Interviewer: How does a binder cover exposed hydrophobic side chains when charged ones surround them? That is the problem at this largely helical site on a STAS/SEC14 domain-containing protein from Thiodiazotropha.

The target is: MKYEESVDDSRGIIFVKTTGPLLRDELGPAAAATRAKAKELNYVLLFDFSESDNYLSLVDAVNWFKDYYDPVDTSLKHIRSAHLVGEQTEDFFQFVETAWLNRGGYVKVFRDEQSALEWLLGKP

The starting 69-residue minibinder is: QIYLRIMKKFVPDPEDFEEIARAIEDDPERSKEVERIVSLEDPSEVLSRLGLFLFDVIENAPDWLSRRR

Computed backbone of the complex, before any changes:
């Protein structure tokens, strides 16, 4: 898995683009570190998974939420995370989206980068 | 058999599949809920509710299920 992070201070966005297989043991720690940075800066997040292949299971999704996303720590309620998906990642992220939202994950899935940016920057 | 298709797709590990399936089958309330969900007429509603249901089953499972080697 390749994990490329860049920071846009002018808009307050951290961009992440991944390529290759999405694996819990690689993605989990990397995404947690990026979310910690976003929390410190009070920036929003765009995770671009559109060129990746999904290898995450529903069990991984539950464990990822339990390990890296603390529902008691309300500081993450205001950090929007957009998940940009492609053909190989859409089914998984759409399937888990509502479950994550119900548990305090401020996330939404998009197929289009412009729509993701509009959601991240303007509309609650 | 939408339930089994979804389980196979999103829980590909056979050991995890069996443990989740057992957790559902051994609990009459969970078994009834699966039957109710898969009986819904709207396929997108079936998928949405099944995702929430399975997420909850896994979240409340024993710790060994929620960790992978």
């Amino acid at each position: 898995m390749k994990y490329e992070e860049s920071v846009d201070d002018s808009r307050g966005i951290i961009f992440v683009k991944t390529t290759g297989p999405l694996l819990r043991d690689e993605l989990g720690p990397a995404a947690a570190a990026t979310r910690a940075k976003a929390k410190e800066l009070n920036y929003v997040l765009l995770f671009d998974f559109s060129e990746s292949d999904n290898y995450l299971s529903l069990v991984d999704a539950v464990n990822w939420f339990k390990d890296y996303y603390d529902p008691v720590d309300t500081s993450l309620k205001h950090i929007r995370s957009a998940h940009l998906v492609g053909e190989q990642t859409e089914d998984f992220f759409q399937f888990v989206e509502t479950a994550w939202l119900n548990r305090g994950g401020y996330v939404k899935v998009f197929r289009d980068e412009q729509s993701a940016l509009e959601w991240l920057l303007g509309k609650p | 058999q939408i339930y089994l298709r979804i389980m196979k797709k999103f829980v590909p590990d056979p050991e995890d599949f069996e443990e989740i399936a057992r957790a559902i089958e051994d609990d009459p309330e969970r078994s009834k809920e699966v039957e109710r969900i898969v009986s819904l007429e709207d396929p997108s509603e079936v998928l949405s509710r099944l995702g929430l249901f399975l997420f909850d089953v896994i979240e409340n499972a024993p710790d060994w299920l929620s960790r992978r080697r």

Designer: Every structure and effect on binding here is a computed prediction, not a measurement. Each round makes replacements in the best binder so far, the reference.

Interviewer: Do A to L at position 23, G to P at 51 and P to G at 62 make a stronger binder or a weaker one?

Designer: Stronger, by prediction, so this becomes the reference. Binder P51 grazes target L58 and F95, where glycine grazes only F95. Binder G62 brushes target K66, and position 23 stays off the interface. No single replacement can take the credit.

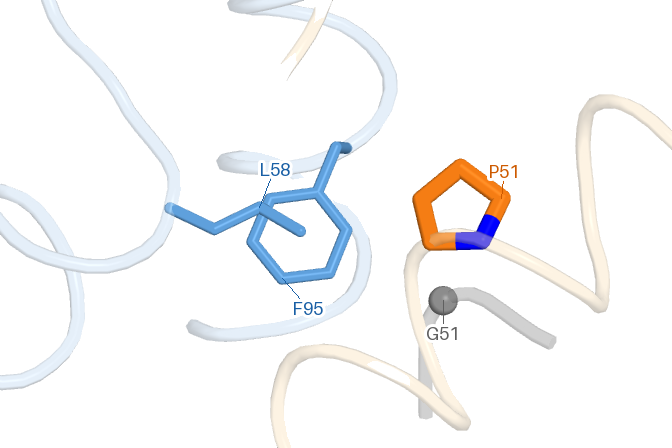
G to P at position 51 near target L58 and F95, with the old residue gray, the new orange and the target blue. Throughout, dashed lines are the polar contacts of just the one model drawn; the text follows the consensus of the predictions, so the two can differ.

Interviewer: Is the variant with D to M at position 16 and P to M at 51 stronger?

Designer: No, it is predicted to be weaker, so the reference stays. Binder M16 still rests on target V59, and M51 presses more fully against target L58 and F95. However, binder F10 loses target D91, perhaps nudged by the larger neighbor.

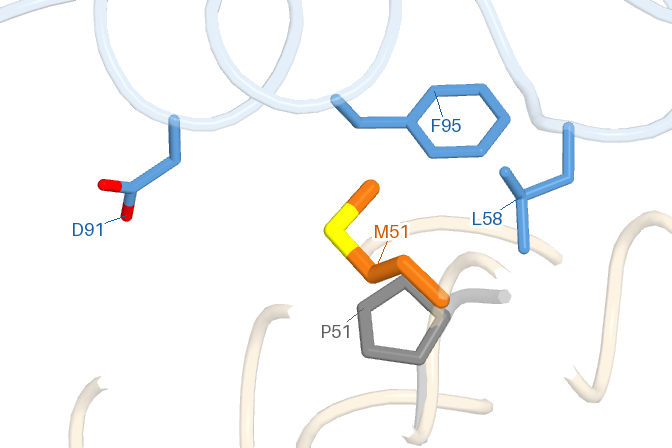
P to M at position 51, with target L58, D91 and F95.

Interviewer: Would binding suffer with L to H at position 47 and R to N at 69?

Designer: Yes, predicted binding suffers, and neither is kept. Binder position 47 loses its light touch on target D91. Binder R69 lies against target R24 and forms a salt bridge with target D60; neutral asparagine gives up that bridge, a plausible cost.

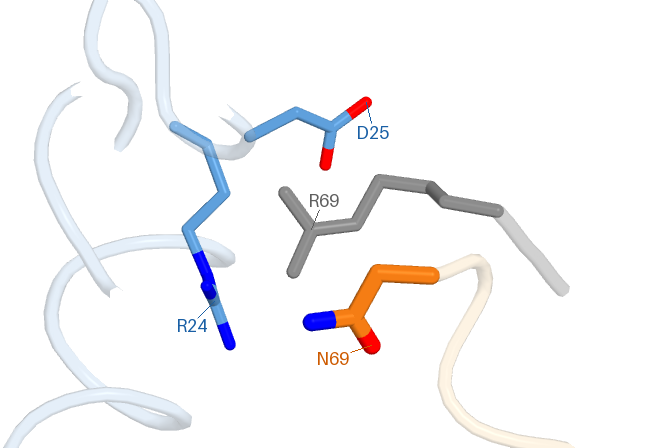
R to N at position 69 near target R24 and D25, with the old binder laid onto the new pose.

Interviewer: Stronger or weaker with D to L at position 16, L to N at 52, E to I at 59 and D to W at 63?

Designer: Far weaker in the prediction, with no reliable placement, so all are dropped. In the reference, binder E59 and D63 pair with target R103 and K66, while binder L52 covers target F95 and T98. Removing both charges and making a greasy contact polar could each contribute.

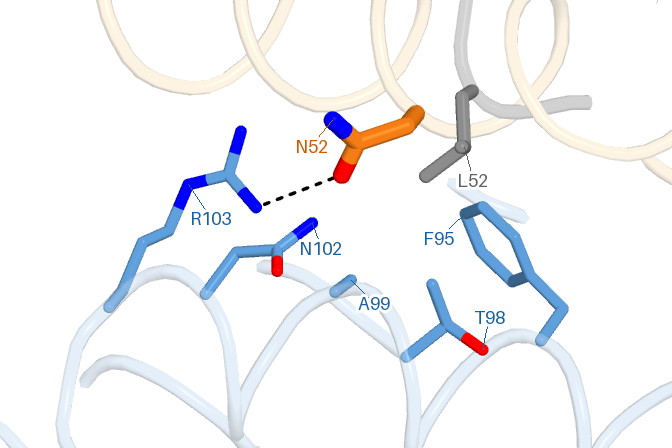
L to N at position 52, with target F95, T98, A99, N102 and R103.

Interviewer: Do V to L at position 11 and L to M at 52 strengthen binding?

Designer: Yes, modelled binding is stronger, and both carry forward. Binder M52 keeps target F95 and T98 and adds A99, while binder position 11 eases off target L58. Flexible methionine may fit this helix face better, though the replacements aren't tested separately.

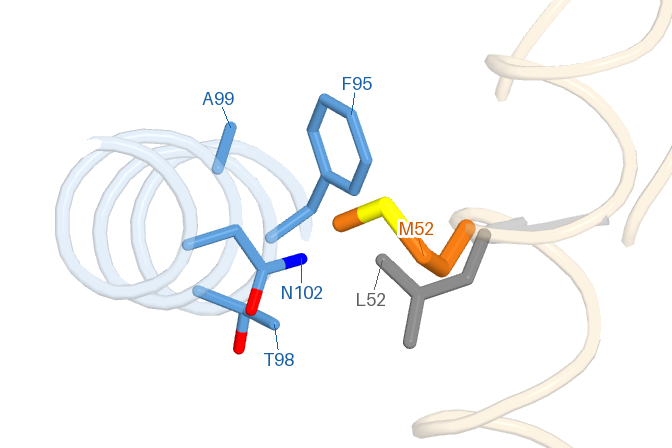
L to M at position 52, with target F95, T98, A99 and N102.

Interviewer: Would I to D at position 58, S to D at 66 and R to F at 69 hurt binding?

Designer: Yes, predicted binding suffers badly, and the reference stands. Binder I58 normally nestles against target L58, V59 and V62, where burying aspartate would probably be costly. The variant has no trustworthy pose, so that remains an inference.

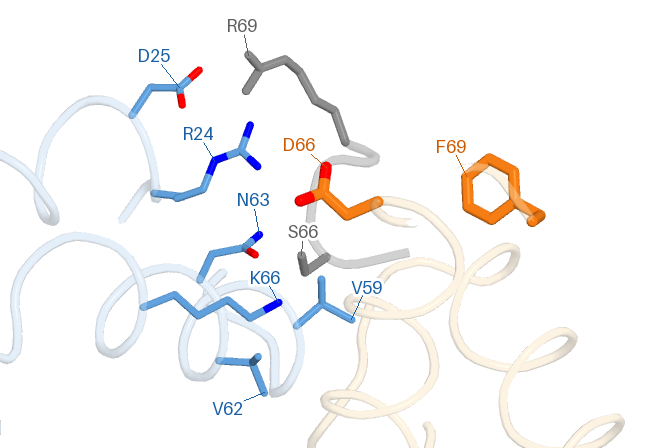
R to F at position 69 and S to D at 66, laid onto the earlier pose, near target R24, N63 and K66.

Interviewer: Which describes L to I at position 47, P to Y at 51 and F to M at 55: stronger or weaker?

Designer: Much weaker, as computed, with no dependable docking, so none is kept. Binder F55 spans target A61, V62, F65, F95 and R103 in the reference. Methionine may not fill the ring's space, and tyrosine may crowd target F95 where proline fits.

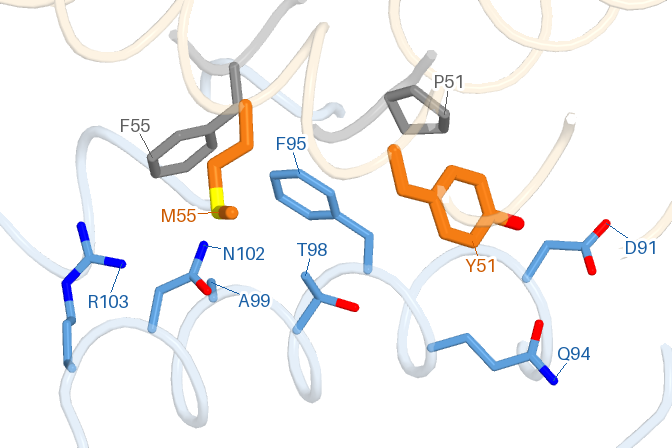
F to M at position 55 and P to Y at 51, near target F95, A99 and R103.

Interviewer: Is binding stronger with K to N at position 9, R to D at 68 and R to E at 69?

Designer: No, it is expected to be far weaker, and all are discarded. Binder N9 hydrogen-bonds to target D91 in place of lysine's salt bridge, and the now acidic tail leaves target R24. Binder R5 picks up a bridge to target D91, apparently without compensating.

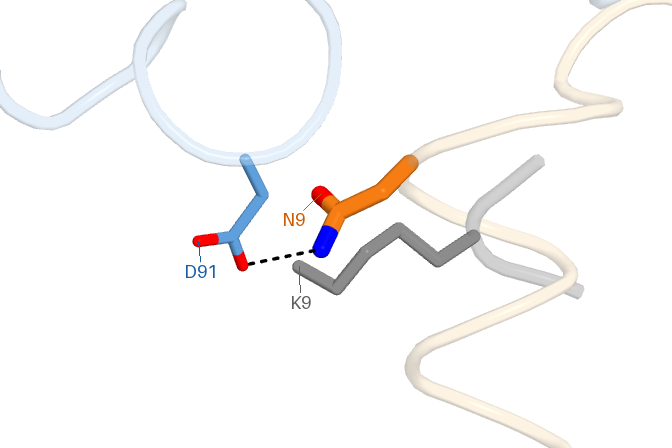
K to N at position 9, with target D91.

Interviewer: Would binding suffer from M to I at position 52, E to R at 59 and R to K at 69?

Designer: Yes, the prediction is worse, so the reference holds. Binder I52 keeps methionine's partners, but binder R59 puts a positive charge beside target R103, where glutamate forms a salt bridge. Repulsion is a likely cause, though binder position 69 also loses target R24.

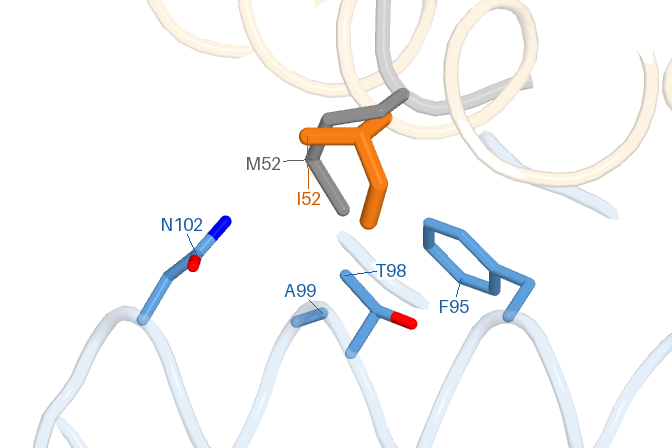
M to I at position 52, with target F95, T98, A99 and N102.

Interviewer: Do F to Y at position 10 and L to I at 11 strengthen or weaken binding?

Designer: They weaken predicted binding and are set aside. Binder Y10 keeps the backbone hydrogen bond to target L58 but loses phenylalanine's packing against target D91, F92 and F95. The added hydroxyl may fit poorly there, though binder position 11 also loses a faint contact with target L58.

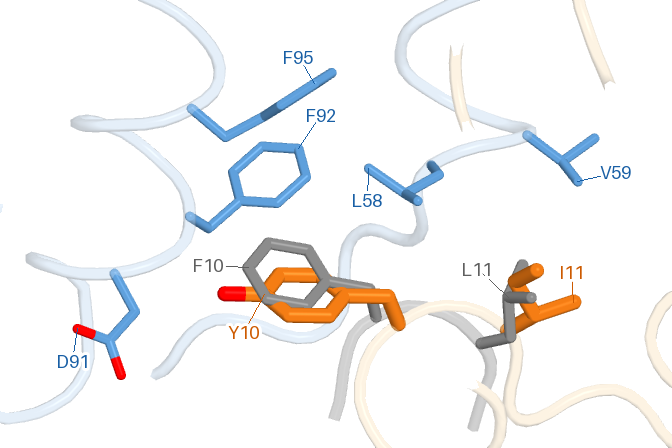
F to Y at position 10 and L to I at 11, with target L58, V59, D91, F92 and F95.

Interviewer: Is the binder stronger with L to V at position 11, F to L at 55, S to Y at 66 and R to Q at 68?

Designer: No, it is modelled as far weaker, and nothing carries forward. Of phenylalanine's partners, binder L55 retains only target F95, and binder M52 slips off target T98 and A99. Leucine is hydrophobic but seems too small to span this patch.

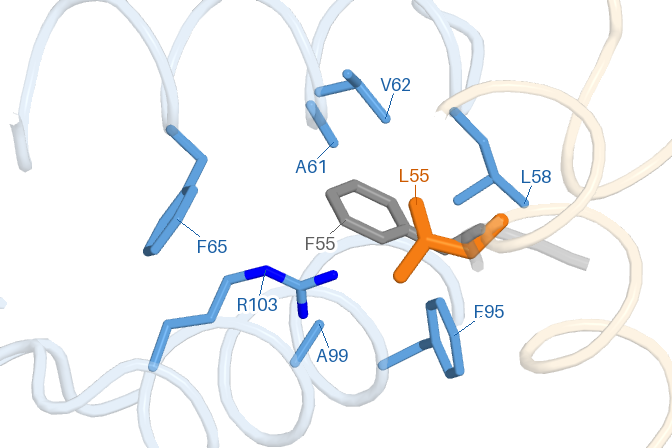
F to L at position 55, with target A61, V62, F65, F95 and R103.

Interviewer: Would K to R at position 9 and F to K at 55 harm binding?

Designer: Yes, severely, by prediction, so both are dropped. No credible bound arrangement emerges. Arginine could in principle preserve the bridge to target D91, so suspicion falls on binder K55, which brings a charge to the mostly nonpolar surface that phenylalanine covers.

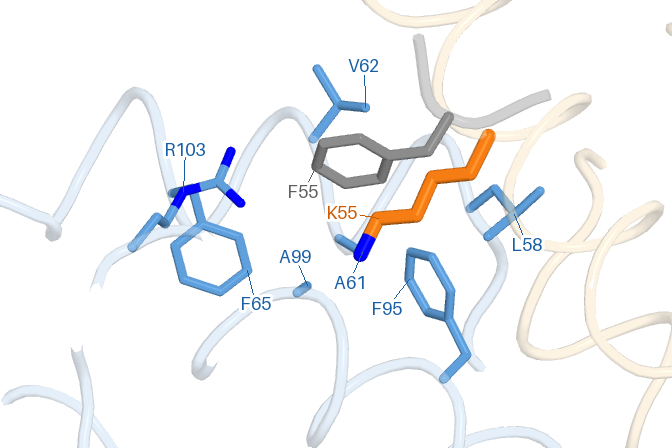
F to K at position 55, laid onto the earlier pose, with target V62, F65, F95 and R103.

Interviewer: Stronger or weaker with Q to S at position 1, D to E at 16, L to K at 47 and S to H at 48?

Designer: Stronger, as computed, making this the reference. Binder E16 keeps target V59 and gains a hydrogen bond to target S57, despite nearing the like-charged target D60. Binder H48 skims target T98, while S1 and K47 have no lasting contact. Glutamate's longer reach may help, but it isn't isolated.

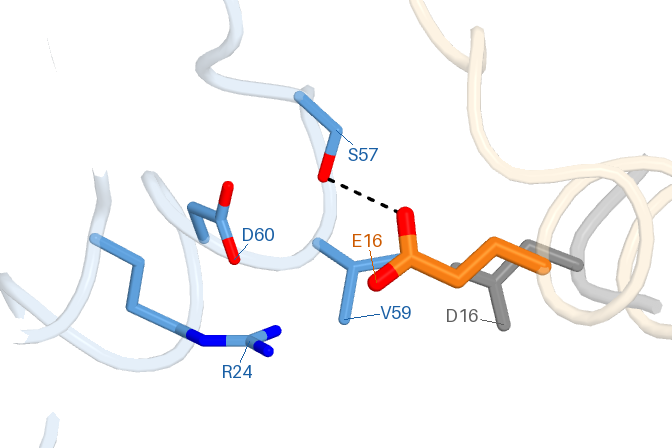
D to E at position 16, with target R24, S57, V59 and D60.

Interviewer: Do K to R at position 8, I to V at 24 and K to A at 32 make it stronger?

Designer: No, predicted binding is about equivalent, so the reference stays. None of these positions engages the target steadily, before or after.

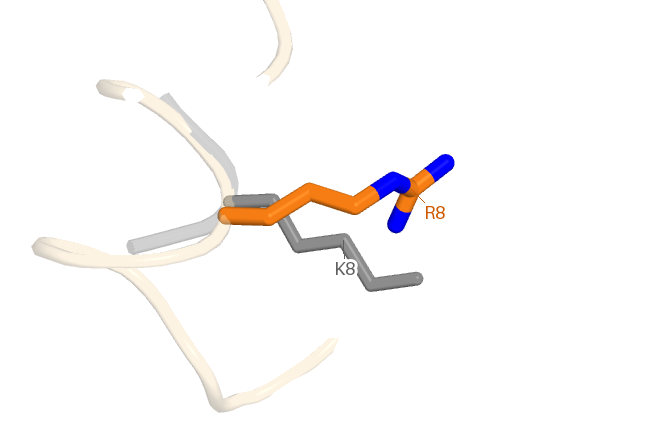
K to R at position 8, with no target residue close enough to draw.

Interviewer: Would binding suffer with V to S at position 38 and E to D at 41?

Designer: No, it is expected to hold steady, and the reference is unchanged. Both positions remain off the interface. Binder F10 gains contact with target F95, without evident benefit.

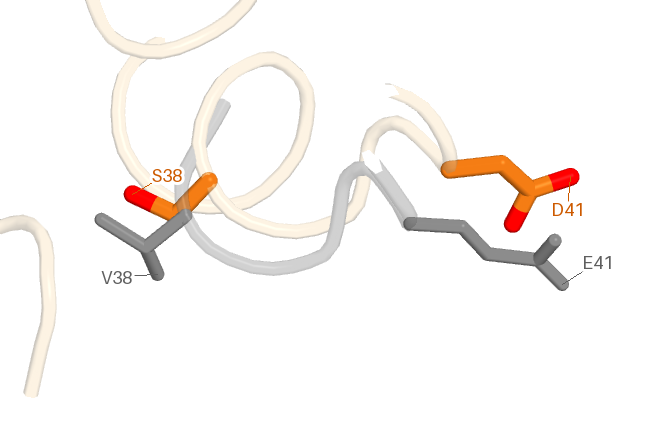
V to S at position 38 and E to D at 41, with no target residue close enough to draw.

Interviewer: Is it stronger or weaker with F to T at position 10, E to W at 16 and L to V at 54?

Designer: Far weaker in the prediction, with no convincing pose, so none is adopted. Binder F10 and L54 both lean on target L58 in the reference, and shrinking them probably uncovers it. Tryptophan may also forfeit the hydrogen bond to target S57.

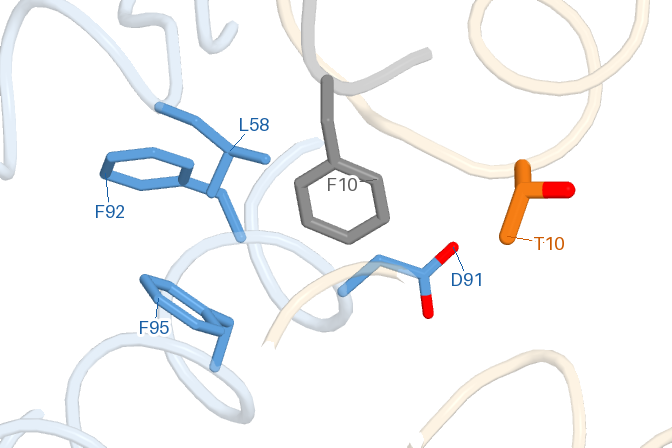
F to T at position 10, laid onto the earlier pose, with target L58, D91, F92 and F95.

Interviewer: Is binding stronger with H to Q at position 48, P to E at 51, I to K at 58 and E to F at 59?

Designer: No, it is computed to be far weaker, and the reference remains. Binder E51 still meets target F95, and binder K58 still meets target L58, V59 and V62, but charges probably sit badly on those nonpolar groups. Binder F59 adds packing yet loses the salt bridge to target R103, which binder D56 takes over.

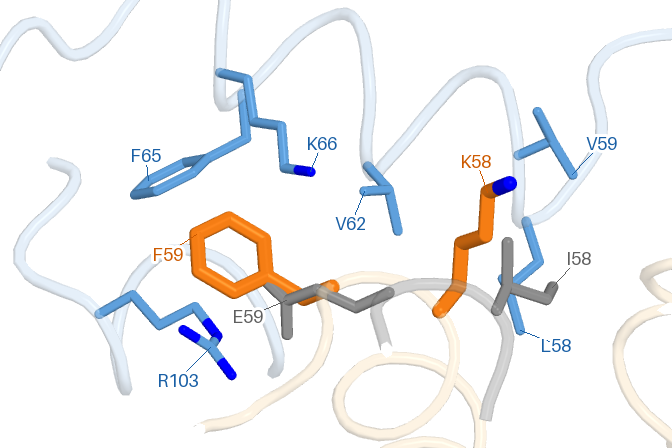
E to F at position 59 and I to K at 58, with target L58, V59, V62, F65, K66 and R103.

Interviewer: Which design comes out best overall?

Designer: The one from the thirteenth round, which also carries the replacements from the first and fifth. It is predicted to bind far better than the start, with a confidently modelled interface.

Its sequence is: SIYLRIMKKFLPDPEEFEEIARLIEDDPERSKEVERIVSLEDPSEVKHRLPMFLFDVIENAGDWLSRRR

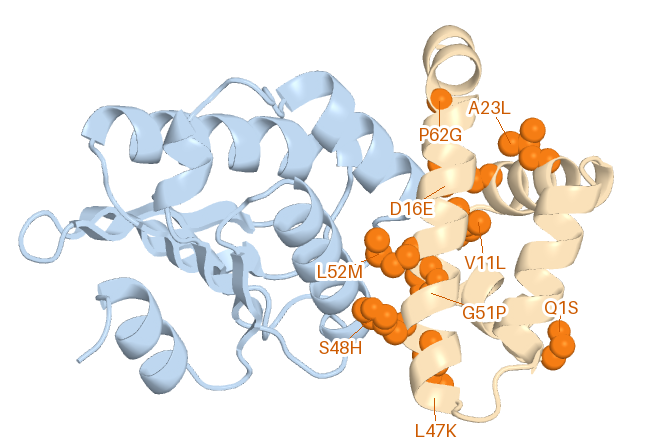
The final complex, with the target pale blue, the binder pale orange and side chains that differ from the start as orange spheres.

Interviewer: So what does this target want from a binder?

Designer: The predictions favor a hydrophobic center, with phenylalanine at binder positions 10 and 55 against target L58, V62, F65, F92 and F95. Beside them, binder P51 and M52 cover target F95, and aliphatic binder L54 and I58 cover the region around target L58. At the rim they favor complementary polar groups: binder K9 with target D91, binder E16 with target S57, binder E59 with target R103 and binder D63 with target K66.

They disfavor shrinking either phenylalanine, adding a hydroxyl at binder position 10, placing charges at 51, 55 or 58, and removing or reversing the rim's salt bridges. Since replacements always come in groups, each of these preferences is an inference.